Design review of an antibody Fv against acetone carboxylase

The target is acetone carboxylase from Agrococcus casei, possibly a single domain of it: MTMLGFGSTPTYPQCSKTACREEAKWVVNWRNPKIHDADRIKQWAACDDHRDELYDFVAARDFPVSITPFGIEVSEI

The starting Fv, with residues numbered sequentially along each chain: VH: QVQLKESGPGLVAPSQSLSITCTVSGFSITREVVNWVRQPPEKGLEWLGMIGSSGRTTYNSALKSRLSITKDNSKSQVFLKMNSLQTDDTARYYCAMWILAINKEYWGQGTLVTVSA VL: NIMMTQSPSSLAVSAGEKVTMSCKSSQSLYHKILEVDILAWYQQKPGQSPKLLIYWADTRYSGVPDRFTGSGSGTDFTLTINSVQTEDLAVYYCHQYLTERTFGGGTKLEIK

Predicted starting complex, target first:
């Protein structure tokens, strides 16, 4: 019995920066308190090179934001 | 209590460089974005640039070639340098930051810099 | 860069009157990922540093009286003061912080 193949997916989490294919080691956790409750946390995976840029992008626009290592559960920010 | 204070030279000759220090007390600048804004006398506000958590900077594209923003997290200080000053660079220079942990924005009182021969 | 145009450049009203002022941007200030308009309003009283009134187009900053209301979206924004007080004498600036940061030219409010 042969299983159908699926399209390729990365074998590791990838950095969320446009066109970046590096492994994510960090998560930029942020939320939009204007339209969402405090428990709706958005997460951007980030490599070492883009972690701070992604953080600063939301921070500069006044959104609640934090950085955690990849794989850490986050329930608030 | 959080306070921002700009310290600068007051008077600078044309063609010289400007250096201003923003000292932040009462909070760490390590994870904060700090902005520089200037205001010529009797005129509007002009954003100069900002420095982020890693020391990554973004500048007003019209002024980028003359600007340098750096910081020292251990001293809670942010530095603005502007080269090749002219008389139309006369302004009050402000630093400002939004502190994420307390959801508040702070401005210094600004420091007046006069560019005159 | 994004140009910001404010109107009127100045106005005078009596205390208790309603005031509206306009801010127009050369490009939309709505960010699809952030799902807000990246527009703020600042108040600058004579001899003082600017103070934030409104951010994300219509979100009132902490401690700002509810007579101040931000509205609009995209490229057209309005600051409304429902019942002007004498302490509201100031220049009001709109400010986009979507890409770079640009201030409008200001609207000066005087109290007759």
């Amino acid at each position: 019995m042969t299983m159908l193949g699926f399209g390729s997916t990365p074998t590791y989490p990838q950095c969320s920066k446009t066109a970046c294919r590096e492994e994510a080691k960090w998560v930029v956790n942020w939320r939009n308190p204007k339209i969402h409750d405090a428990d709706r946390i958005k997460q951007w995976a980030a490599c070492d090179d883009h972690r701070d840029e992604l953080y600063d992008f939301v921070a500069a626009r006044d959104f609640p934001v934090s950085i955690t290592p990849f794989g850490i559960e986050v329930s608030e920010i | 209590q959080v306070q921002l204070k700009e310290s600068g030279p007051g008077l600078v000759a044309p063609s010289q460089s400007l250096s201003i220090t923003c000292t932040v007390s009462g909070f760490s600048i390590t994870r904060e974005v700090v902005n520089w804004v200037r205001q010529p006398p009797e005129k509007g506000l002009e954003w100069l640039g900002m420095i982020g958590s890693s020391g990554r900077t973004t500048y007003n594209s019209a002024l980028k070639s003359r600007l340098s923003i750096t910081k020292d997290n251990s001293k809670s200080q942010v530095f603005l340098k502007m080269n090749s000053l002219q008389t139309d660079d006369t302004a009050r220079y402000y630093c400002a930051m939004w502190i994420l942990a307390i959801n508040k924005e702070y401005w210094g009182q600004g420091t007046l810099v006069t560019v005159s021969a | 860069n994004i140009m910001m145009t404010q109107s009127p450049s100045s106005l005078a009203v009596s205390a208790g009157e309603k005031v509206t002022m306009s801010c127009k941007s050369s490009q939309s200030l709505y960010h699809k990922i952030l799902e807000v308009d990246i527009l703020a309003w600042y108040q600058q009283k004579p001899g003082q540093s600017p103070k934030l009134l409104i951010y994300w187009a219509d979100t009132r900053y902490s401690g700002v009286p509810d007579r101040f209301t931000g509205s609009g979206s995209g490229t057209d924004f309005t600051l409304t003061i429902n019942s002007v007080q004498t302490e509201d004498l100031a220049v009001y600036y709109c400010h986009q912080y979507l890409t770079e940061r640009t201030f409008g030219g200001g609207t000066k409010l005087e109290i007759k």

All structures and binding changes described here come from computational prediction, not from laboratory measurement.

Step 1. Light-chain L34→Q, in CDR-L1, is predicted to destabilize the complex severely. The leucine lies against three target aromatics, W30, F57 and F63, while its backbone hydrogen-bonds to target N32. With glutamine, the model finds no reliable binding arrangement, so there are no new contacts to compare. A polar amide is probably a poor substitute for hydrocarbon among these rings. The starting design remains the running best.

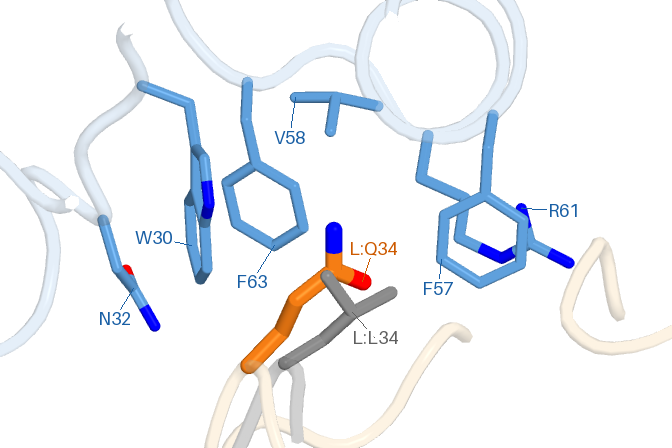
Light-chain L34→Q near target W30, N32, F57 and F63, with the old side chain in gray, the new one in orange and target residues in blue. Each close-up shows one of several predicted models, with close polar atoms joined by dashes; the text counts only contacts that most of the models share.

Step 2. Heavy-chain N103→R, in CDR-H3, is predicted to bind more tightly. The asparagine only grazes target D62, whereas arginine hydrogen-bonds to the backbone of that residue and rests against target P64. The longer side chain appears to bring a hydrogen-bond donor within reach of this target loop. The mutation is carried into the running best.

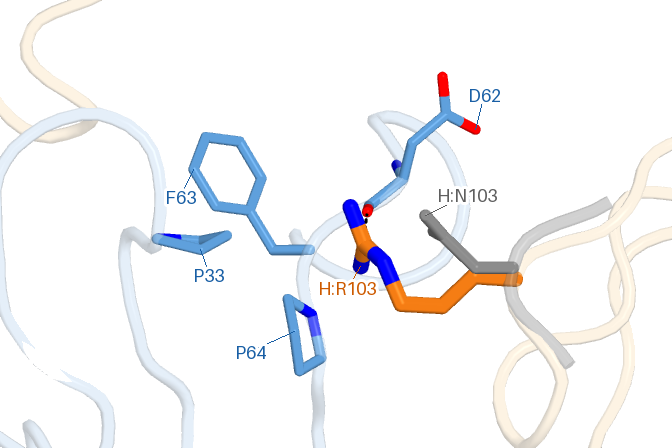
Heavy-chain N103→R with target D62, F63 and P64.

Step 3. Heavy-chain W98→Y, also in CDR-H3, is inferior to the running best by the score. Both aromatics lie against target D62, but with tyrosine the nearby heavy-chain L100 loses its contact with target V65. The larger indole may help hold the loop in a shape that lets its neighbor reach the target. Tryptophan stays.

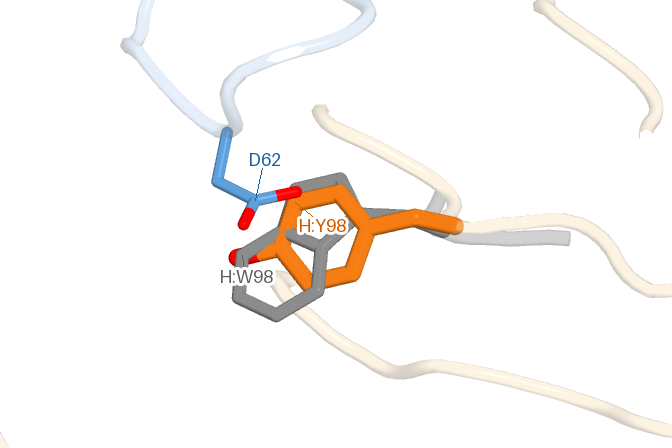
Heavy-chain W98→Y with target D62.

Step 4. Heavy-chain R31→D, in CDR-H1, is predicted to bind more weakly. The arginine forms a salt bridge with target D52 and leans on target Y55, though it also sits close to the positive charge of target R51. Aspartate keeps only the hydrogen bond from its own backbone to Y55, and elsewhere light-chain Y97 loses a hydrogen bond to target D62. The salt bridge and packing seem to be worth more than relief from the like charge, and the arginine is retained.

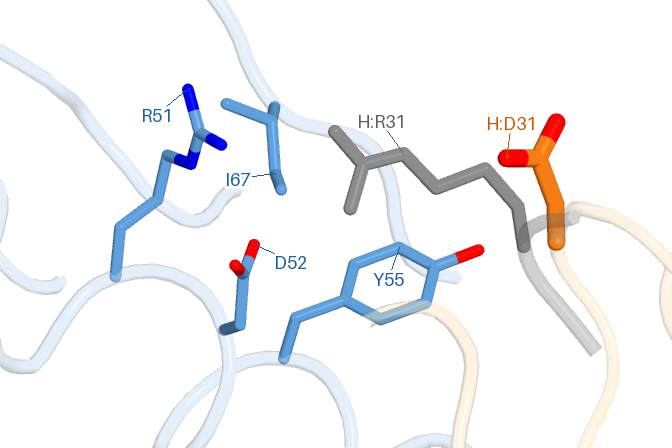
Heavy-chain R31→D with target R51, D52 and Y55.

Step 5. Light-chain E35→Y, in CDR-L1, is far inferior by the score. The glutamate touches target I35 and pairs with target K42 in a salt bridge. The tyrosine variant yields no dependable model of the complex. Loss of the charge pair is a plausible cause, as is the difficulty of fitting a bulky ring here, and this mutation cannot separate the two. The running best keeps glutamate.

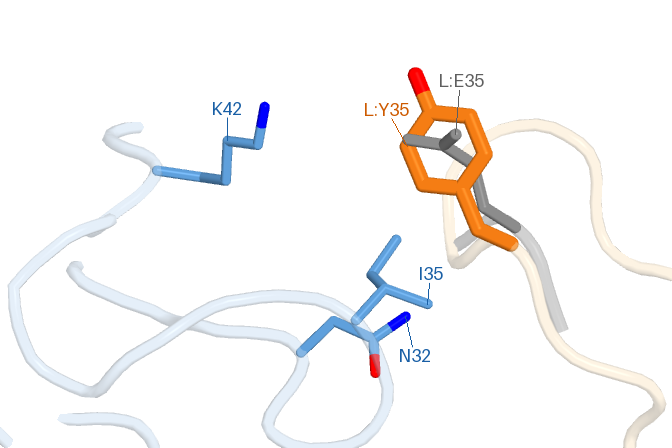
Light-chain E35→Y with target N32, I35 and K42.

Step 6. Light-chain L98→Y, in CDR-L3, is predicted to stabilize the complex. Leucine and tyrosine make the same hydrogen bond to target R61, through the binder's backbone. The visible difference is at light-chain I38, which gains a contact with R61. Tyrosine may help settle the light-chain loops around that arginine, but its own contacts do not explain the gain. It joins heavy-chain R103 in the running best.

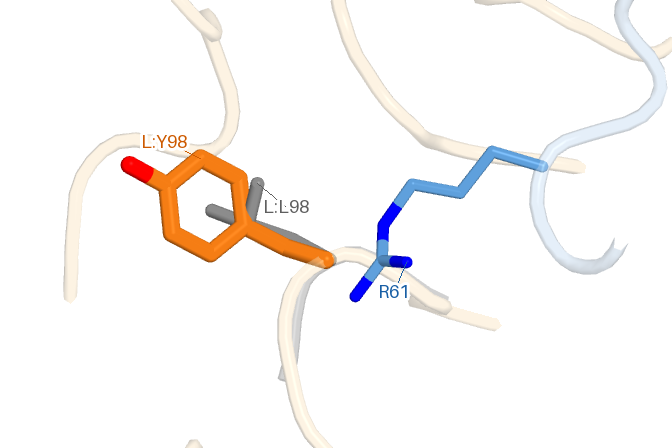
Light-chain L98→Y with target R61.

Step 7. Light-chain V36→T, in CDR-L1, is superior by the score. Valine contacts target K34 and F63. Threonine gives up the K34 contact, keeps F63 and adds a hydrogen bond to target N32, while light-chain I38 also comes to rest on F63. Threonine has nearly the shape of valine, with a hydroxyl replacing one methyl, which probably suits a spot between an aromatic ring and a polar residue.

The gain comes even though heavy-chain R103 loses its hydrogen bond to the target D62 backbone and now lies near the like charge of target R31. The mutation is carried forward, giving a running best with three changes.

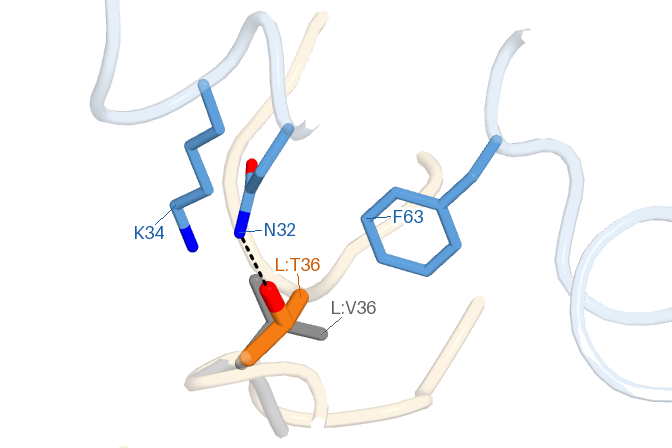
Light-chain V36→T with target N32, K34 and F63.

Step 8. Heavy-chain V33→I, in CDR-H1, leaves the score essentially unchanged. Valine covers target A59 and A60 on a helix, and isoleucine keeps both while extending to target D56. There seems to be room for the extra carbon, but little to gain from placing it against an acidic residue. The running best retains valine.

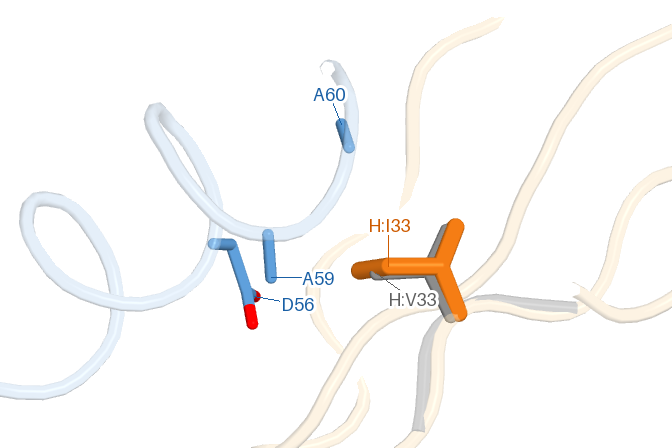
Heavy-chain V33→I with target D56, A59 and A60.

Step 9. Heavy-chain R56→K, in CDR-H2, is predicted to bind about as tightly as the running best. Arginine both lies along target E53 and forms a salt bridge with it, while lysine keeps the salt bridge alone. This suggests that the additional packing matters little so long as the charge pair survives. Arginine stays in place.

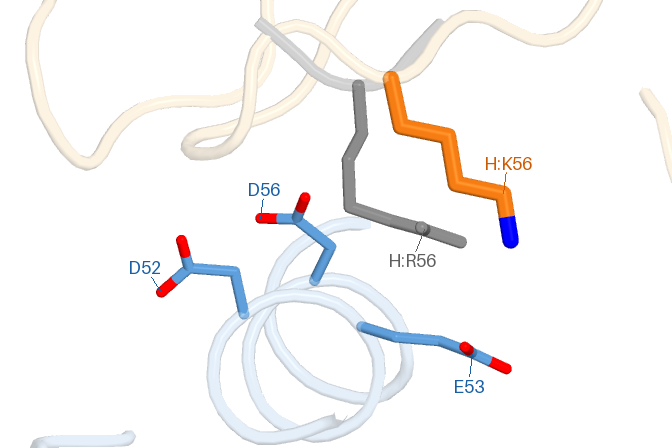
Heavy-chain R56→K with target D52, E53 and D56.

Step 10. Light-chain I33→D, in CDR-L1, has no clear effect on the predicted stability of the complex. Isoleucine rests on target W44, whereas aspartate only brushes target W30 and W44. Since a hydrophobic contact can be traded for a charge at no evident cost, this position is probably peripheral. The mutation is not adopted.

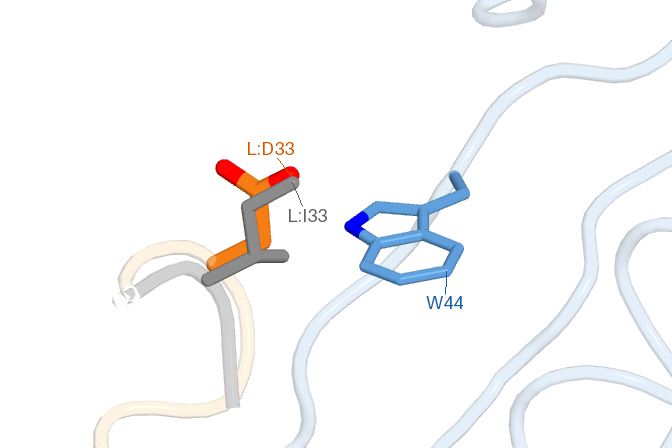
Light-chain I33→D with target W44.

Step 11. Light-chain L34→E is predicted to bind much more weakly. In the running best, this CDR-L1 leucine contacts target W30, F57, R61 and F63. Glutamate keeps all but F57, preserves the backbone hydrogen bond to target N32 and even adds a salt bridge with R61. However, light-chain Y97 loses the hydrogen bond from its backbone to R61.

Taken with the glutamine of step 1, this suggests that the aromatic cluster needs a nonpolar partner. One new salt bridge apparently cannot repay the cost of stripping water from a carboxylate among those rings. Leucine is kept.

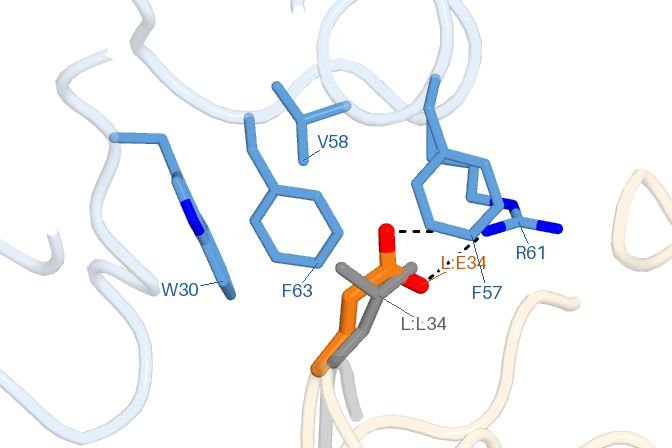
Light-chain L34→E with target W30, F57, R61 and F63.

Step 12. Light-chain Y97→N, in CDR-L3, is level with the running best by the score. Asparagine loses the ring's packing against target R61, keeps the backbone hydrogen bond to it and adds a hydrogen bond to the backbone of target A60. Heavy-chain R103 moves away from target R31 and recovers its contacts with the target D62 backbone and P64. Meanwhile, heavy-chain V33 loses contact with target A59, and heavy-chain M50 with target A60. These gains and losses may simply cancel, and tyrosine remains.

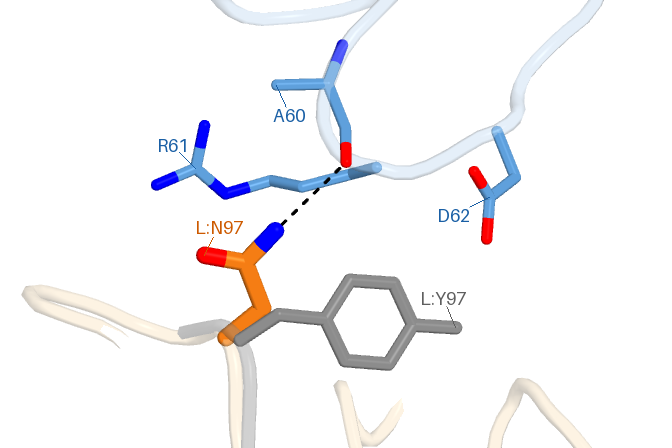
Light-chain Y97→N with target A60, R61 and D62.

Step 13. Light-chain R101→L, in CDR-L3, is predicted to destabilize the complex. Arginine hydrogen-bonds to the backbone of target A60, near the end of the helix, while leucine makes no lasting contact with the target. Carbonyls at the end of a helix often lack partners, so a long, positively charged donor is likely a good match that leucine cannot imitate. The mutation is dropped.

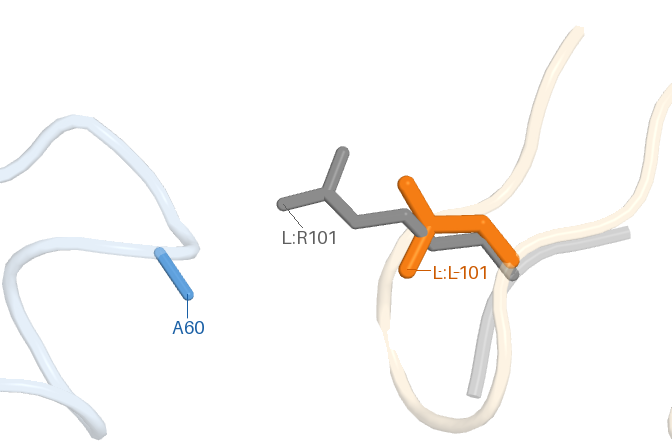
Light-chain R101→L with target A60.

Step 14. Light-chain T99→D, in CDR-L3, makes no appreciable difference to predicted binding. Both side chains only skim target R61, and the new negative charge forms no salt bridge with it. Heavy-chain R31 loses its salt bridge with target D52 in this model without a clear penalty, so that bridge alone may not account for the loss in step 4. Threonine stays.

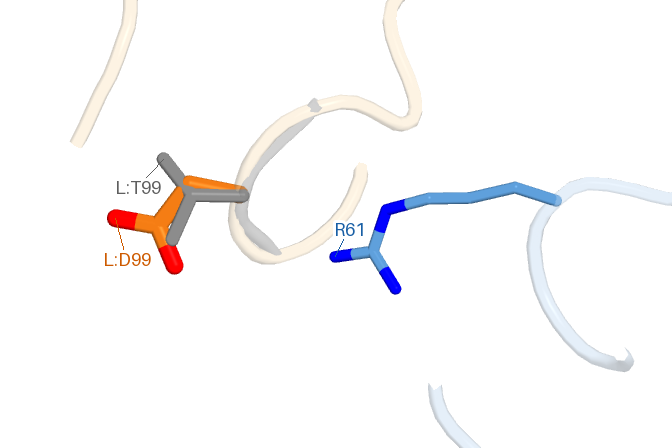
Light-chain T99→D with target R61.

Step 15. Light-chain T99→S is neither superior nor inferior by the score. Removing the methyl group ends the faint contact with target R61 and leaves serine with no consistent partner on the target. That contact appears to contribute little, and the running best is unchanged.

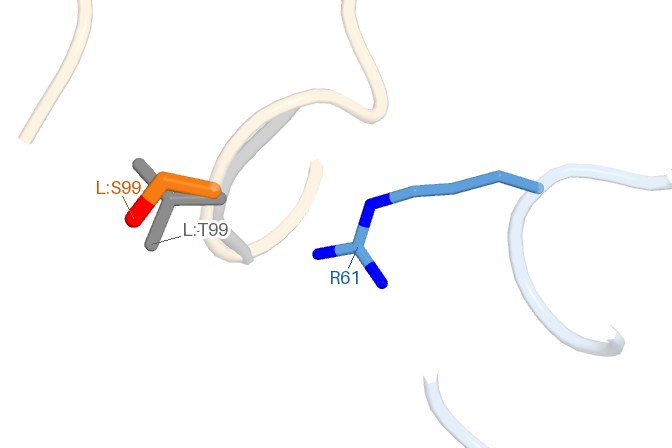
Light-chain T99→S with target R61.

Step 16. Light-chain T99→E leaves the complex about as stable as before in the prediction. Glutamate is longer than aspartate, yet it too makes only glancing contact with target R61. The similar results for threonine, aspartate, serine and glutamate suggest a position at the fringe of the interface. This mutation is also left out.

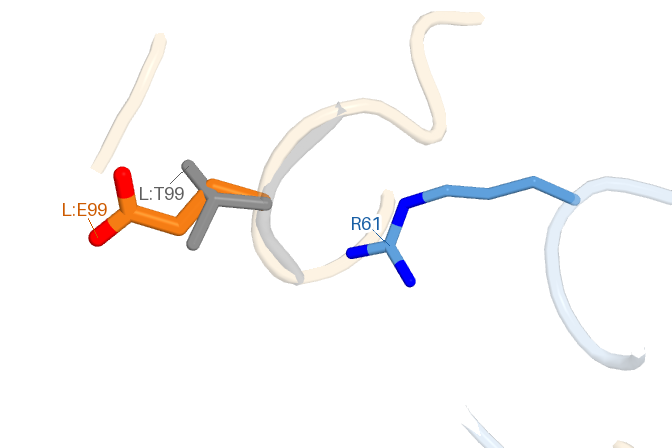
Light-chain T99→E with target R61.

Step 17. Heavy-chain S54→Q, in CDR-H2, is predicted to bind much like the running best. Serine and glutamine both lie against target D52, and in the variant heavy-chain R56 gains a salt bridge with target D56. The contacts do not explain why that added pair brings no benefit, although exposed salt bridges often contribute little. Serine is retained.

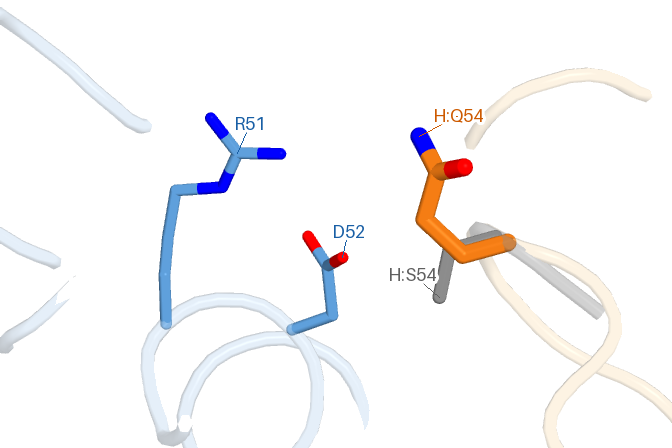
Heavy-chain S54→Q with target R51 and D52.

The best design overall is the one reached in step 7, carrying heavy-chain N103→R and light-chain L98→Y and V36→T. It is predicted to bind much more tightly than the starting Fv, and its interface is modelled with confidence.

Its sequence is: VH: QVQLKESGPGLVAPSQSLSITCTVSGFSITREVVNWVRQPPEKGLEWLGMIGSSGRTTYNSALKSRLSITKDNSKSQVFLKMNSLQTDDTARYYCAMWILAIRKEYWGQGTLVTVSA VL: NIMMTQSPSSLAVSAGEKVTMSCKSSQSLYHKILETDILAWYQQKPGQSPKLLIYWADTRYSGVPDRFTGSGSGTDFTLTINSVQTEDLAVYYCHQYYTERTFGGGTKLEIK

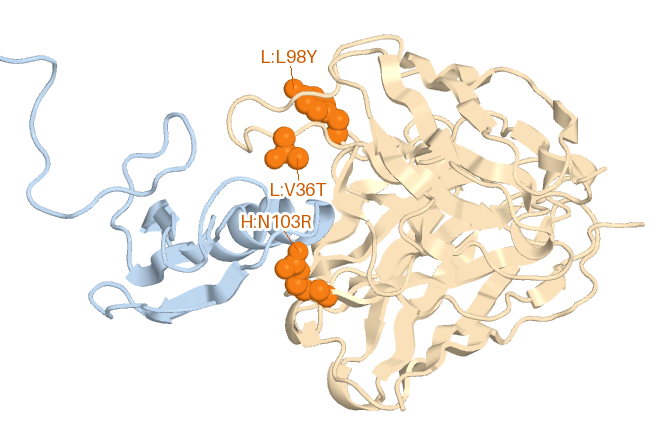
The whole final complex, with the target in pale blue, the binder in pale orange and the side chains that differ from the start as orange spheres.

For this target, the predictions most strongly favor two neighboring CDR-L1 residues: a nonpolar leucine at light-chain 34 against target W30, F57 and F63, and a glutamate at light-chain 35 facing target K42. Beside them, light-chain 36 does better with a small hydroxyl-bearing side chain that reaches target N32 while still touching F63.

Along the target helix and the loop that follows it, the predictions favor long, basic side chains at heavy-chain 31, against target D52 and Y55, and at light-chain 101, by the target A60 backbone. Either arginine or lysine serves at heavy-chain 56, opposite target E53. Tryptophan is preferred to tyrosine at heavy-chain 98, tyrosine to leucine at light-chain 98, and arginine to asparagine at heavy-chain 103, although the hydrogen bond that arginine first makes does not persist in the final model. Light-chain W56 and D58 and heavy-chain S53 also contact the target, but their importance is untested.

The predictions argue against polar or charged side chains at light-chain 34, even when a salt bridge is available, and against an aromatic at light-chain 35, an acid at heavy-chain 31 or a nonpolar replacement at light-chain 101. Light-chain 33, 97 and 99 and heavy-chain 33 and 54 tolerate the substitutions tried, with no predicted gain.